Interviewer: The target is the putative two-component-system connector protein YcgZ from Mixta, possibly a single domain of it: MMQQQRWTPEAGCKPVQPYAMADSTIPTRQETLGQVVEDILRAGQSVNRKAICSRLLVKLDGAAGTEMETHYHGLLALVLGRE

The starting nanobody, numbered sequentially along its chain, is: QVQLVESGGSLVQPGGSLRLSCAASGRSLRQYSVGWFRQAPGKEREFVAAIMVYFGITNYADSAKGRFTLSRDNTKNTVYLQMNSLKPDDTAVYYCAAGDPTGVSPDESDYDYWGQGTQVTVSS

Co-folded model of the target and the binder:
């Protein structure tokens, strides 16, 4: 429930109850890509296709034979423009 | 971080075939593109072929098209260059290199890790 009031933020921005989480162990594409970009930035590296692809390829190696493999594969194809 | 060792170079007659191997340790070649380059005596090193290992997408120099074929065996962490219809002009030291996984570049500067080379000699 977003509050108004006055509007307001705040006096009391209690945590707005988050909208319901998807009931899935597979993250969305946005969640994974966001985490990848955050990891690149925290490592002090530039965000670019090479950096994103390199991290996705590492994740793919760790995900071989799992449901996550299809997820990372699709993201890699997206980043390389091969969808 | 990845170490590359080429093998399979030998002496062959014109028209013969060889398969070169690029075996890697340290990291999976699926995380890279792998390129093959060659250098004949007195010449600059030149691009032969490259493969984006994860997707299997390839690029061949004009001198290699139709005669050379890249393949991979991920269980052995190895890329192969099958060379058929060999000609004396193919005589060179052949190097494999691993680099930027986003393409199949003919540019040496896109490759960060290099093997020691394997000699291929094509002569009667």
């Amino acid at each position: 429930m977003m509050q108004q009031q006055r509007w307001t933020p705040e006096a009391g921005c209690k945590p707005v109850q988050p909208y319901a989480m998807a009931d899935s162990t597979i993250p969305t594409r946005q969640e994974t890509l966001g985490q990848v970009v955050e990891d690149i930035l925290r490592a002090g590296q530039s965000v670019n296709r090479k950096a994103i692809c390199s991290r996705l390829l590492v994740k793919l190696d760790g995900a071989a034979g799992t449901e996550m493999e299809t997820h990372y594969h699709g993201l890699l194809a997206l980043v390389l423009g091969r969808e | 971080q990845v170490q590359l060792v080429e093998s399979g170079g030998s002496l062959v007659q014109p028209g013969g075939s060889l398969r070169l191997s690029c075996a890697a340790s340290g990291r999976s070649l699926r995380q890279y593109s792998v390129g093959w380059f060659r250098q004949a005596p007195g010449k600059e090193r030149e691009f032969v072929a490259a493969i984006m290992v994860y997707f299997g997408i390839t690029n061949y120099a004009d001198s290699a098209k139709g005669r050379f074929t890249l393949s991979r065996d991920n269980t052995k962490n190895t890329v192969y260059l099958q060379m058929n219809s060999l000609k004396p002009d193919d005589t060179a030291v052949y190097y494999c290199a691993a680099g930027d996984p986003t393409g199949v570049s003919p540019d040496e500067s896109d490759y960060d890790y290099w093997g020691q080379g394997t000699q291929v000699t094509v002569s009667s």

Designer: Every structure and every conclusion about binding here comes from computational prediction, not from measurement.

Interviewer: The first mutant changes R to Y at position 30, in the binder's CDR1. What happens?

Designer: Computed binding goes down sharply. In the parent, meaning the best design so far, R30 forms a salt bridge with D61 on a target helix. Tyrosine has no positive charge to pair with that carboxylate, and it only grazes the target's L57. Losing the charge pair is the likely cost, and the parent stays as it is.

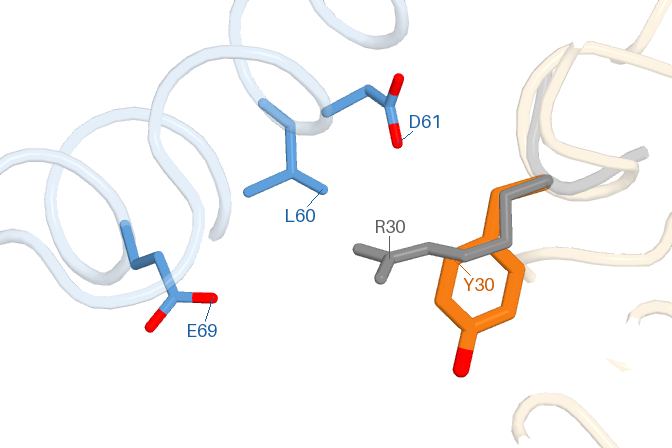
R to Y at binder position 30 near target L60, D61 and E69, with the old side chain in gray, the new one in orange and target residues in blue. Dashes in these pictures mark polar contacts in a single prediction; the text counts only contacts that most of the models share.

Interviewer: What about F to Y at position 55, in CDR2?

Designer: That is predicted to be harmful. The binder's F55 rests against the target's H73, L76, A77 and L80, a largely nonpolar patch. Tyrosine keeps L76 and L80 and reaches R82, but loses H73 and A77. The added hydroxyl may sit poorly on this surface and shift the ring, so phenylalanine stays.

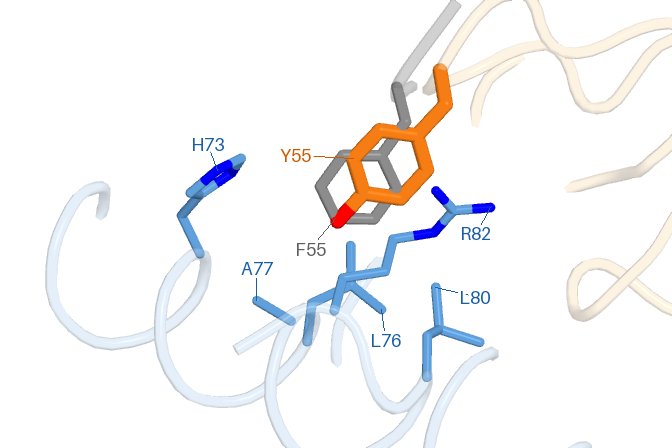
F to Y at binder position 55, with target H73, L76, A77, L80 and R82.

Interviewer: And M to D at position 52, in the same loop?

Designer: Computed binding falls steeply. The binder's M52 only brushes the target's L80, yet with aspartate there the complex has no reliable predicted arrangement. So slight a contact hardly explains that. Perhaps a charge is costly beside a nonpolar surface, or methionine helps support CDR2. The mutant is dropped.

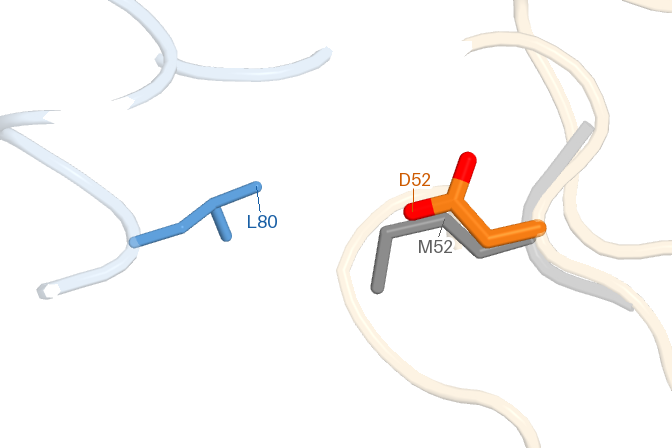
M to D at binder position 52 near target L80, with the mutant laid onto the parent's pose.

Interviewer: How does Y to F at position 54, also in CDR2, fare?

Designer: It is predicted to be very harmful. The binder's Y54 lies against the target's L57, L60, H73 and L76, and forms a hydrogen bond with H73. Phenylalanine lacks only the hydroxyl, yet the mutant finds no convincing placement on the target. That suggests the hydrogen bond helps fix the ring in position, and tyrosine is retained.

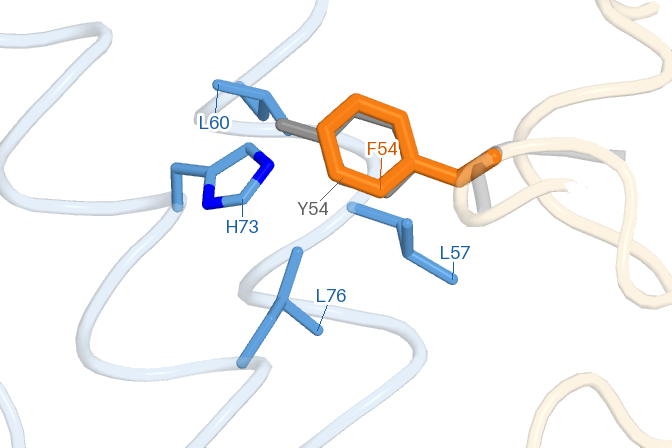
Y to F at binder position 54, with target L57, L60, H73 and L76.

Interviewer: Suppose it is Y to L at position 54.

Designer: Again computed binding drops a long way, and no dependable binding mode emerges. Leucine might seem a natural partner for the target's leucines, but it has neither tyrosine's flat ring nor a group that can hydrogen-bond to H73. Nonpolar character alone appears insufficient, so the parent stands.

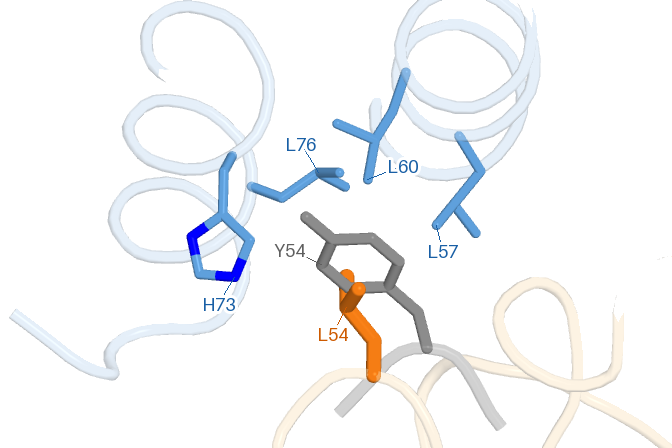
Y to L at binder position 54, with target L57, L60, H73 and L76.

Interviewer: And Y to V at position 54?

Designer: Computed binding goes down, though less than with phenylalanine or leucine. Valine still touches the target's L57, but this short side chain loses L60, H73 and L76, along with the hydrogen bond. That accounts for a decline, although the contacts don't explain why it is milder. Y54 remains.

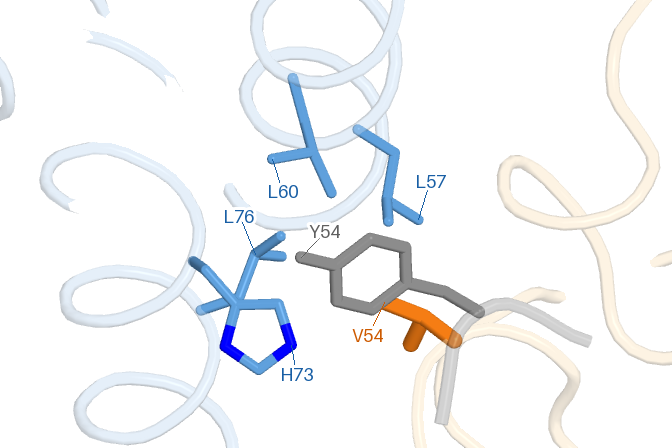
Y to V at binder position 54, with target L57, L60, H73 and L76.

Interviewer: In CDR3, what does P to Q at position 101 do?

Designer: The substitution is predicted to be strongly harmful. The binder's P101 sits against the target's L57, whereas the glutamine mutant cannot be placed with confidence. Proline offers a compact nonpolar surface and restricts the backbone. A longer, polar, flexible residue may sacrifice both the fit and the loop's shape, and it is not kept.

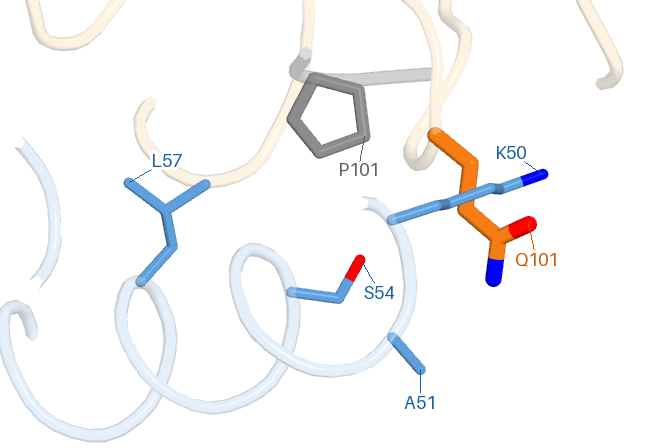
P to Q at binder position 101 near target K50, A51, S54 and L57, with the mutant laid onto the parent's pose.

Interviewer: Back in CDR1, what comes of Q to T at position 31?

Designer: Computed binding goes down. The binder's Q31 lies along the target's L57 and V58 and hydrogen-bonds to D61. Threonine preserves the nonpolar contacts but loses the bond, probably because it is too short to reach. Elsewhere, the binder's I57 loses contact with the target's R82. The parent keeps glutamine.

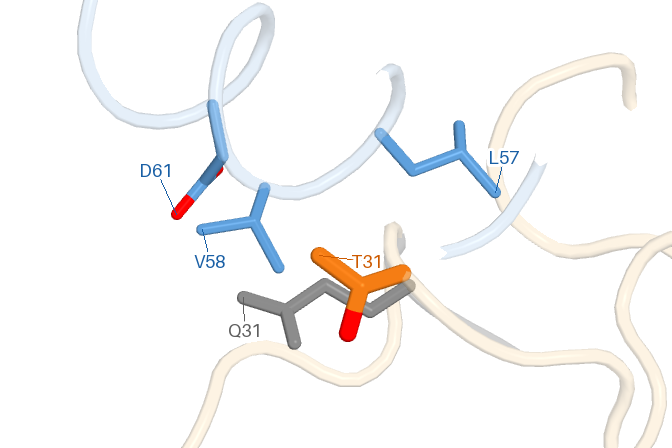
Q to T at binder position 31, with target L57, V58 and D61.

Interviewer: What about Q to H at position 31?

Designer: This too is predicted to be harmful. Histidine keeps the target's L57 and V58, and both touches and hydrogen-bonds to D61. The binder's M52 even settles more closely against the target's L80. The contacts therefore don't explain the decline, though a rigid ring may fit less comfortably than flexible glutamine. The substitution is set aside.

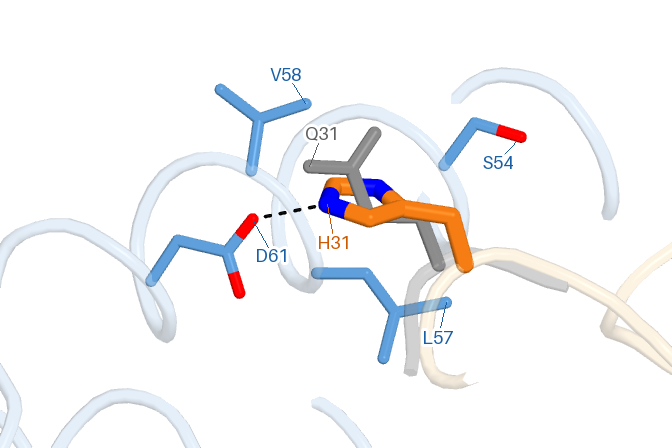
Q to H at binder position 31, with target S54, L57, V58 and D61.

Interviewer: Take D to W at position 100, in CDR3.

Designer: There is a large fall in computed binding. The binder's D100 lies against the target's K50, placing a small acidic group near a positive one, although no salt bridge is modelled. Tryptophan removes that charge and adds considerable bulk, and the predicted complex becomes uncertain. Either change could be responsible, and aspartate stays.

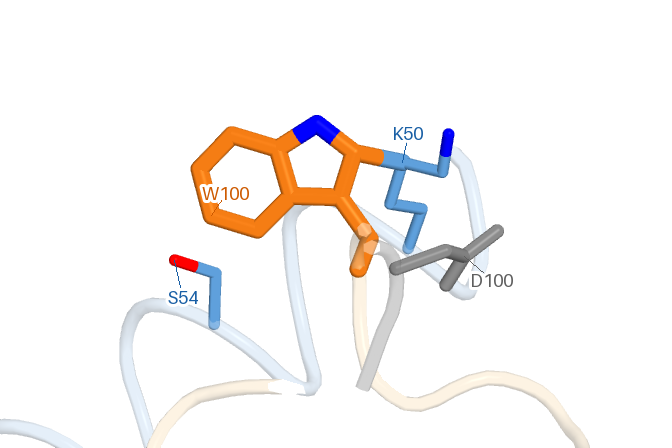
D to W at binder position 100, with target K50 and S54.

Interviewer: Further along CDR3, how about D to N at position 110?

Designer: Computed binding goes up. Neither aspartate nor asparagine here makes a lasting contact with the target, so direct contacts don't explain the gain. The substitution removes a negative charge while keeping nearly the same shape, which might alter how CDR3 arranges itself. This mutant becomes the parent, and N110 is carried forward.

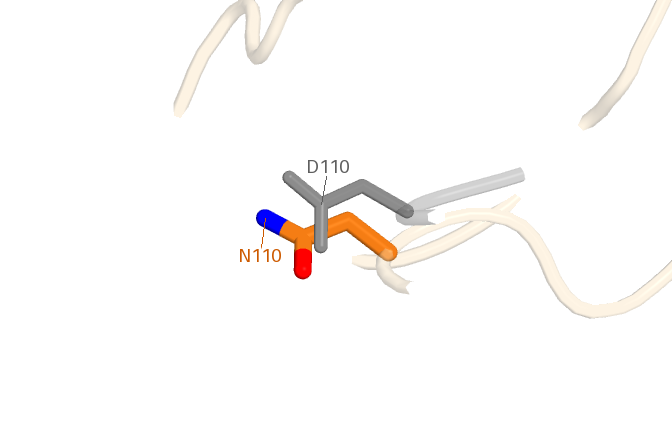
D to N at binder position 110, with no target residue close enough to be drawn.

Interviewer: On that parent, what does P to H at position 101 give?

Designer: A steep decline in computed binding. Proline's contact with the target's L57 gives way to a complex with no trustworthy arrangement, just as with glutamine. Both replacements are larger, more polar and less restrictive of the backbone, so proline's compactness or rigidity probably matters. P101 is retained.

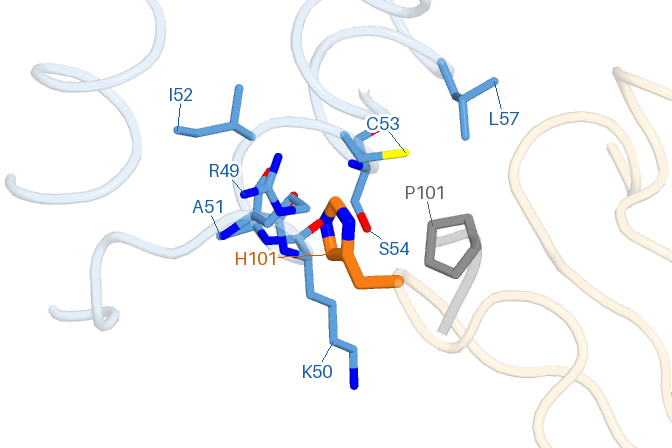
P to H at binder position 101 near target R49, K50, A51, I52, C53, S54 and L57, with the mutant laid onto the parent's pose.

Interviewer: And D to T at position 100?

Designer: It is predicted to be severely harmful. The parent has aspartate against the target's K50, while this mutant has no well-defined placement. Threonine is small, so bulk cannot explain both this result and the tryptophan one. Each removes the carboxylate, which may complement the lysine or help organize the loop. The parent is unchanged.

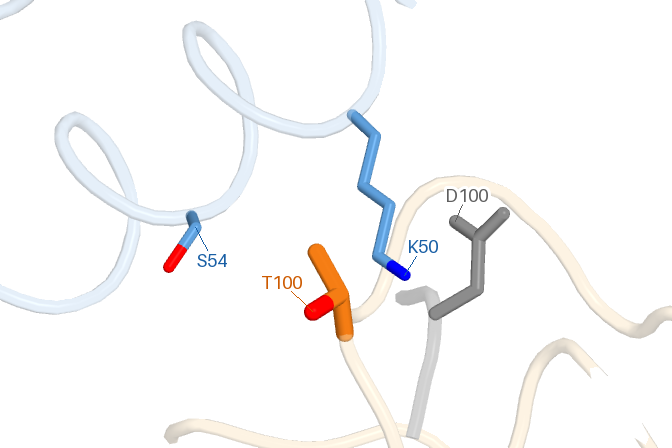
D to T at binder position 100, with target K50 and S54.

Interviewer: What follows from F to G at position 55, in CDR2?

Designer: Computed binding goes down heavily. In this parent, F55 covers the target's L76 and L80. Glycine has no side chain to do that and only skims R82. The binder's R30 gains contact with the target's L60, and its Y54 with L80, but these apparently cannot make up for the missing ring. Phenylalanine is kept.

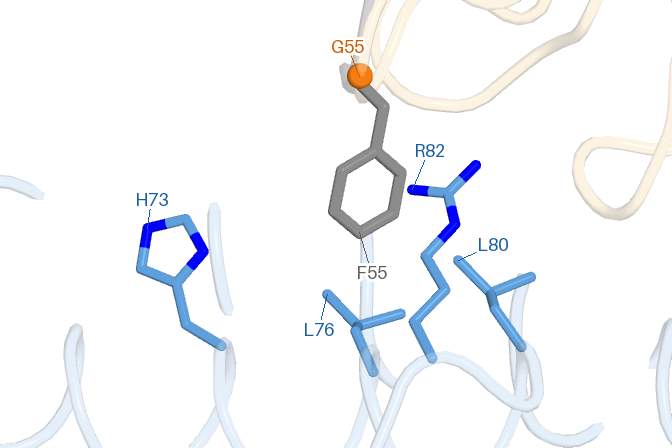
F to G at binder position 55, with target H73, L76, L80 and R82.

Interviewer: How does R to L at position 30 compare with the parent?

Designer: It is predicted to be highly harmful. The salt bridge to the target's D61 disappears, leaving leucine in only faint contact with L57 and D61. The binder's neighboring Q31 also loses its hydrogen bond to D61. Together with the tyrosine result, this suggests that the long, positive side chain anchors CDR1, so R30 stays.

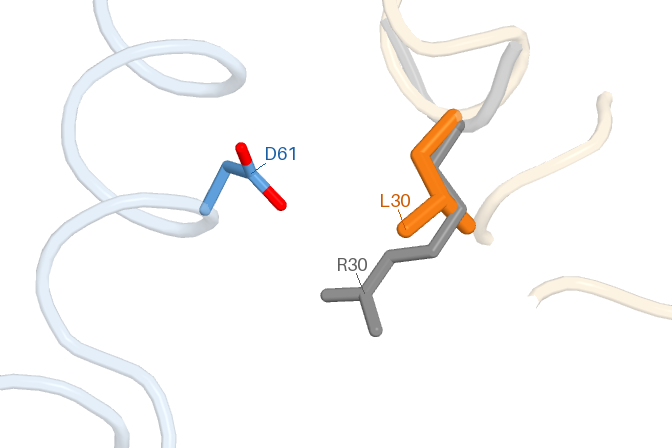
R to L at binder position 30, with target D61.

Interviewer: What about S to T at position 33, also in CDR1?

Designer: That is predicted to be helpful. Neither residue touches the target consistently, so the contacts offer no explanation. Threonine keeps the hydroxyl and adds a methyl group, which could steady the nearby binding loops, but that is a guess. The new parent carries both T33 and N110.

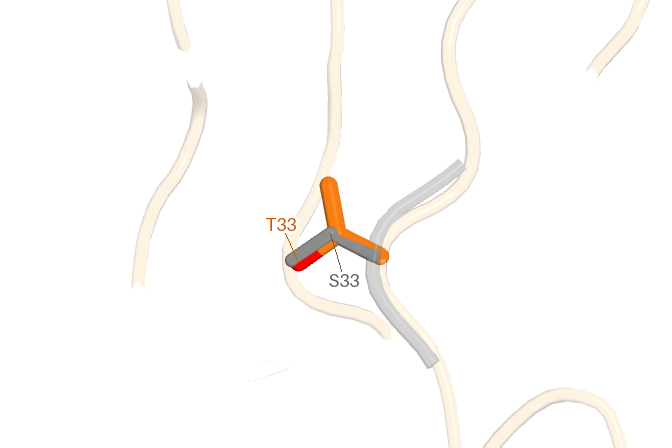
S to T at binder position 33, with no target residue close enough to be drawn.

Interviewer: With this parent, what does Y to F at position 54 do?

Designer: Computed binding goes down by a wide margin. This time the mutant has a defined placement, with phenylalanine against the target's L57, L60 and H73. However, the hydrogen bond to H73 and the contact with L76 are gone. The hydroxyl thus seems important in both backgrounds, and tyrosine stays.

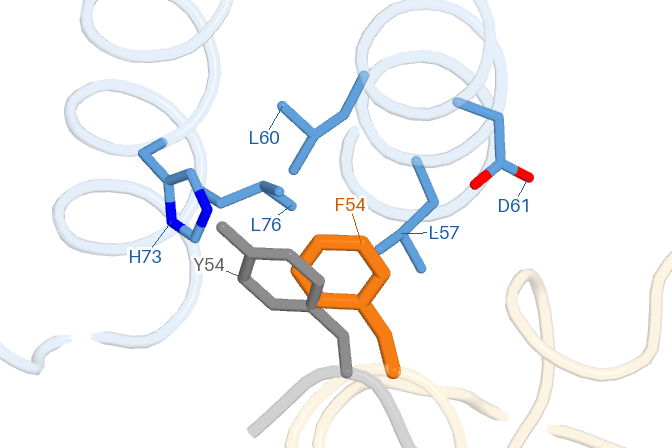
Y to F at binder position 54, with target L57, L60, D61, H73 and L76.

Interviewer: And Q to Y at position 31?

Designer: The substitution is predicted to be very harmful. Like histidine, tyrosine touches the target's L57, V58 and D61 and keeps the hydrogen bond to D61. Elsewhere, though, the binder's Y54 loses the target's L76, and its T102 loses K50. The bulky ring may nudge the whole nanobody out of position, and the mutant is discarded.

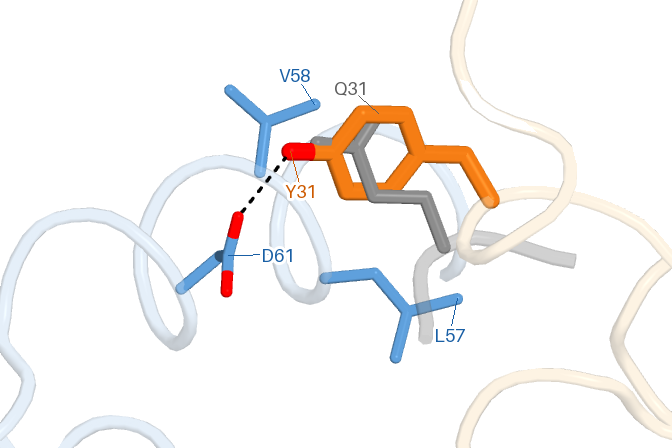
Q to Y at binder position 31, with target L57, V58 and D61.

Interviewer: Which design comes out best overall?

Designer: The one combining D to N at position 110 with S to T at position 33: QVQLVESGGSLVQPGGSLRLSCAASGRSLRQYTVGWFRQAPGKEREFVAAIMVYFGITNYADSAKGRFTLSRDNTKNTVYLQMNSLKPDDTAVYYCAAGDPTGVSPDESNYDYWGQGTQVTVSS

Its computed binding is far above the starting design's, and its interface is predicted with confidence. Compared with the start, the binder's D112 gains a salt bridge with the target's K50, and P101 also touches C53, while F55 no longer contacts H73 or A77. These shifts cannot be assigned to either substitution alone.

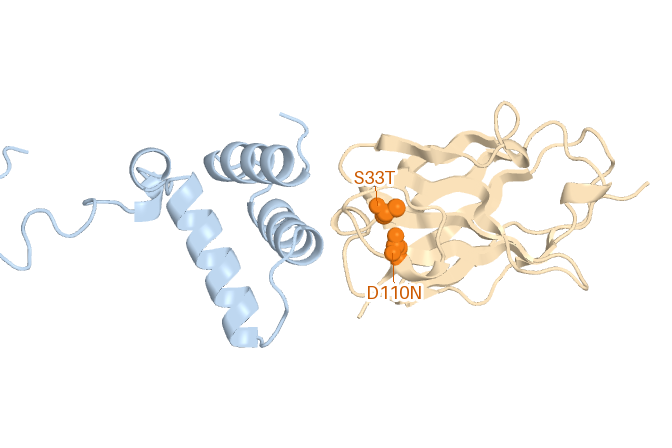
The whole final complex, with the target in pale blue, the binder in pale orange and the side chains that differ from the start as orange spheres.

Interviewer: So what does this target want from a binder?

Designer: The predictions favor a nonpolar core contact with specific polar anchors, mostly on the target's helices. In CDR1, they favor arginine at position 30 and slim, hydrogen-bonding glutamine at 31, both engaging the target's D61. In CDR2, position 54 needs tyrosine's ring among the target's leucines and its hydroxyl for H73, while 55 suits an unadorned phenyl ring over L76 and L80. In CDR3, they favor aspartate at 100 beside the target's K50 and compact proline at 101 against C53 and L57. The binder's I57, T102 and D112 also contact the target, but their preferences are untested.

The predictions argue against removing the charge at binder position 30 or 100, putting aspartate at 52, shortening 31 or giving it a ring, and replacing Y54, F55 or P101, even with a close relative in the case of the aromatics. They favor leaving those residues intact and making small changes away from direct contact, such as threonine at 33 and asparagine at 110.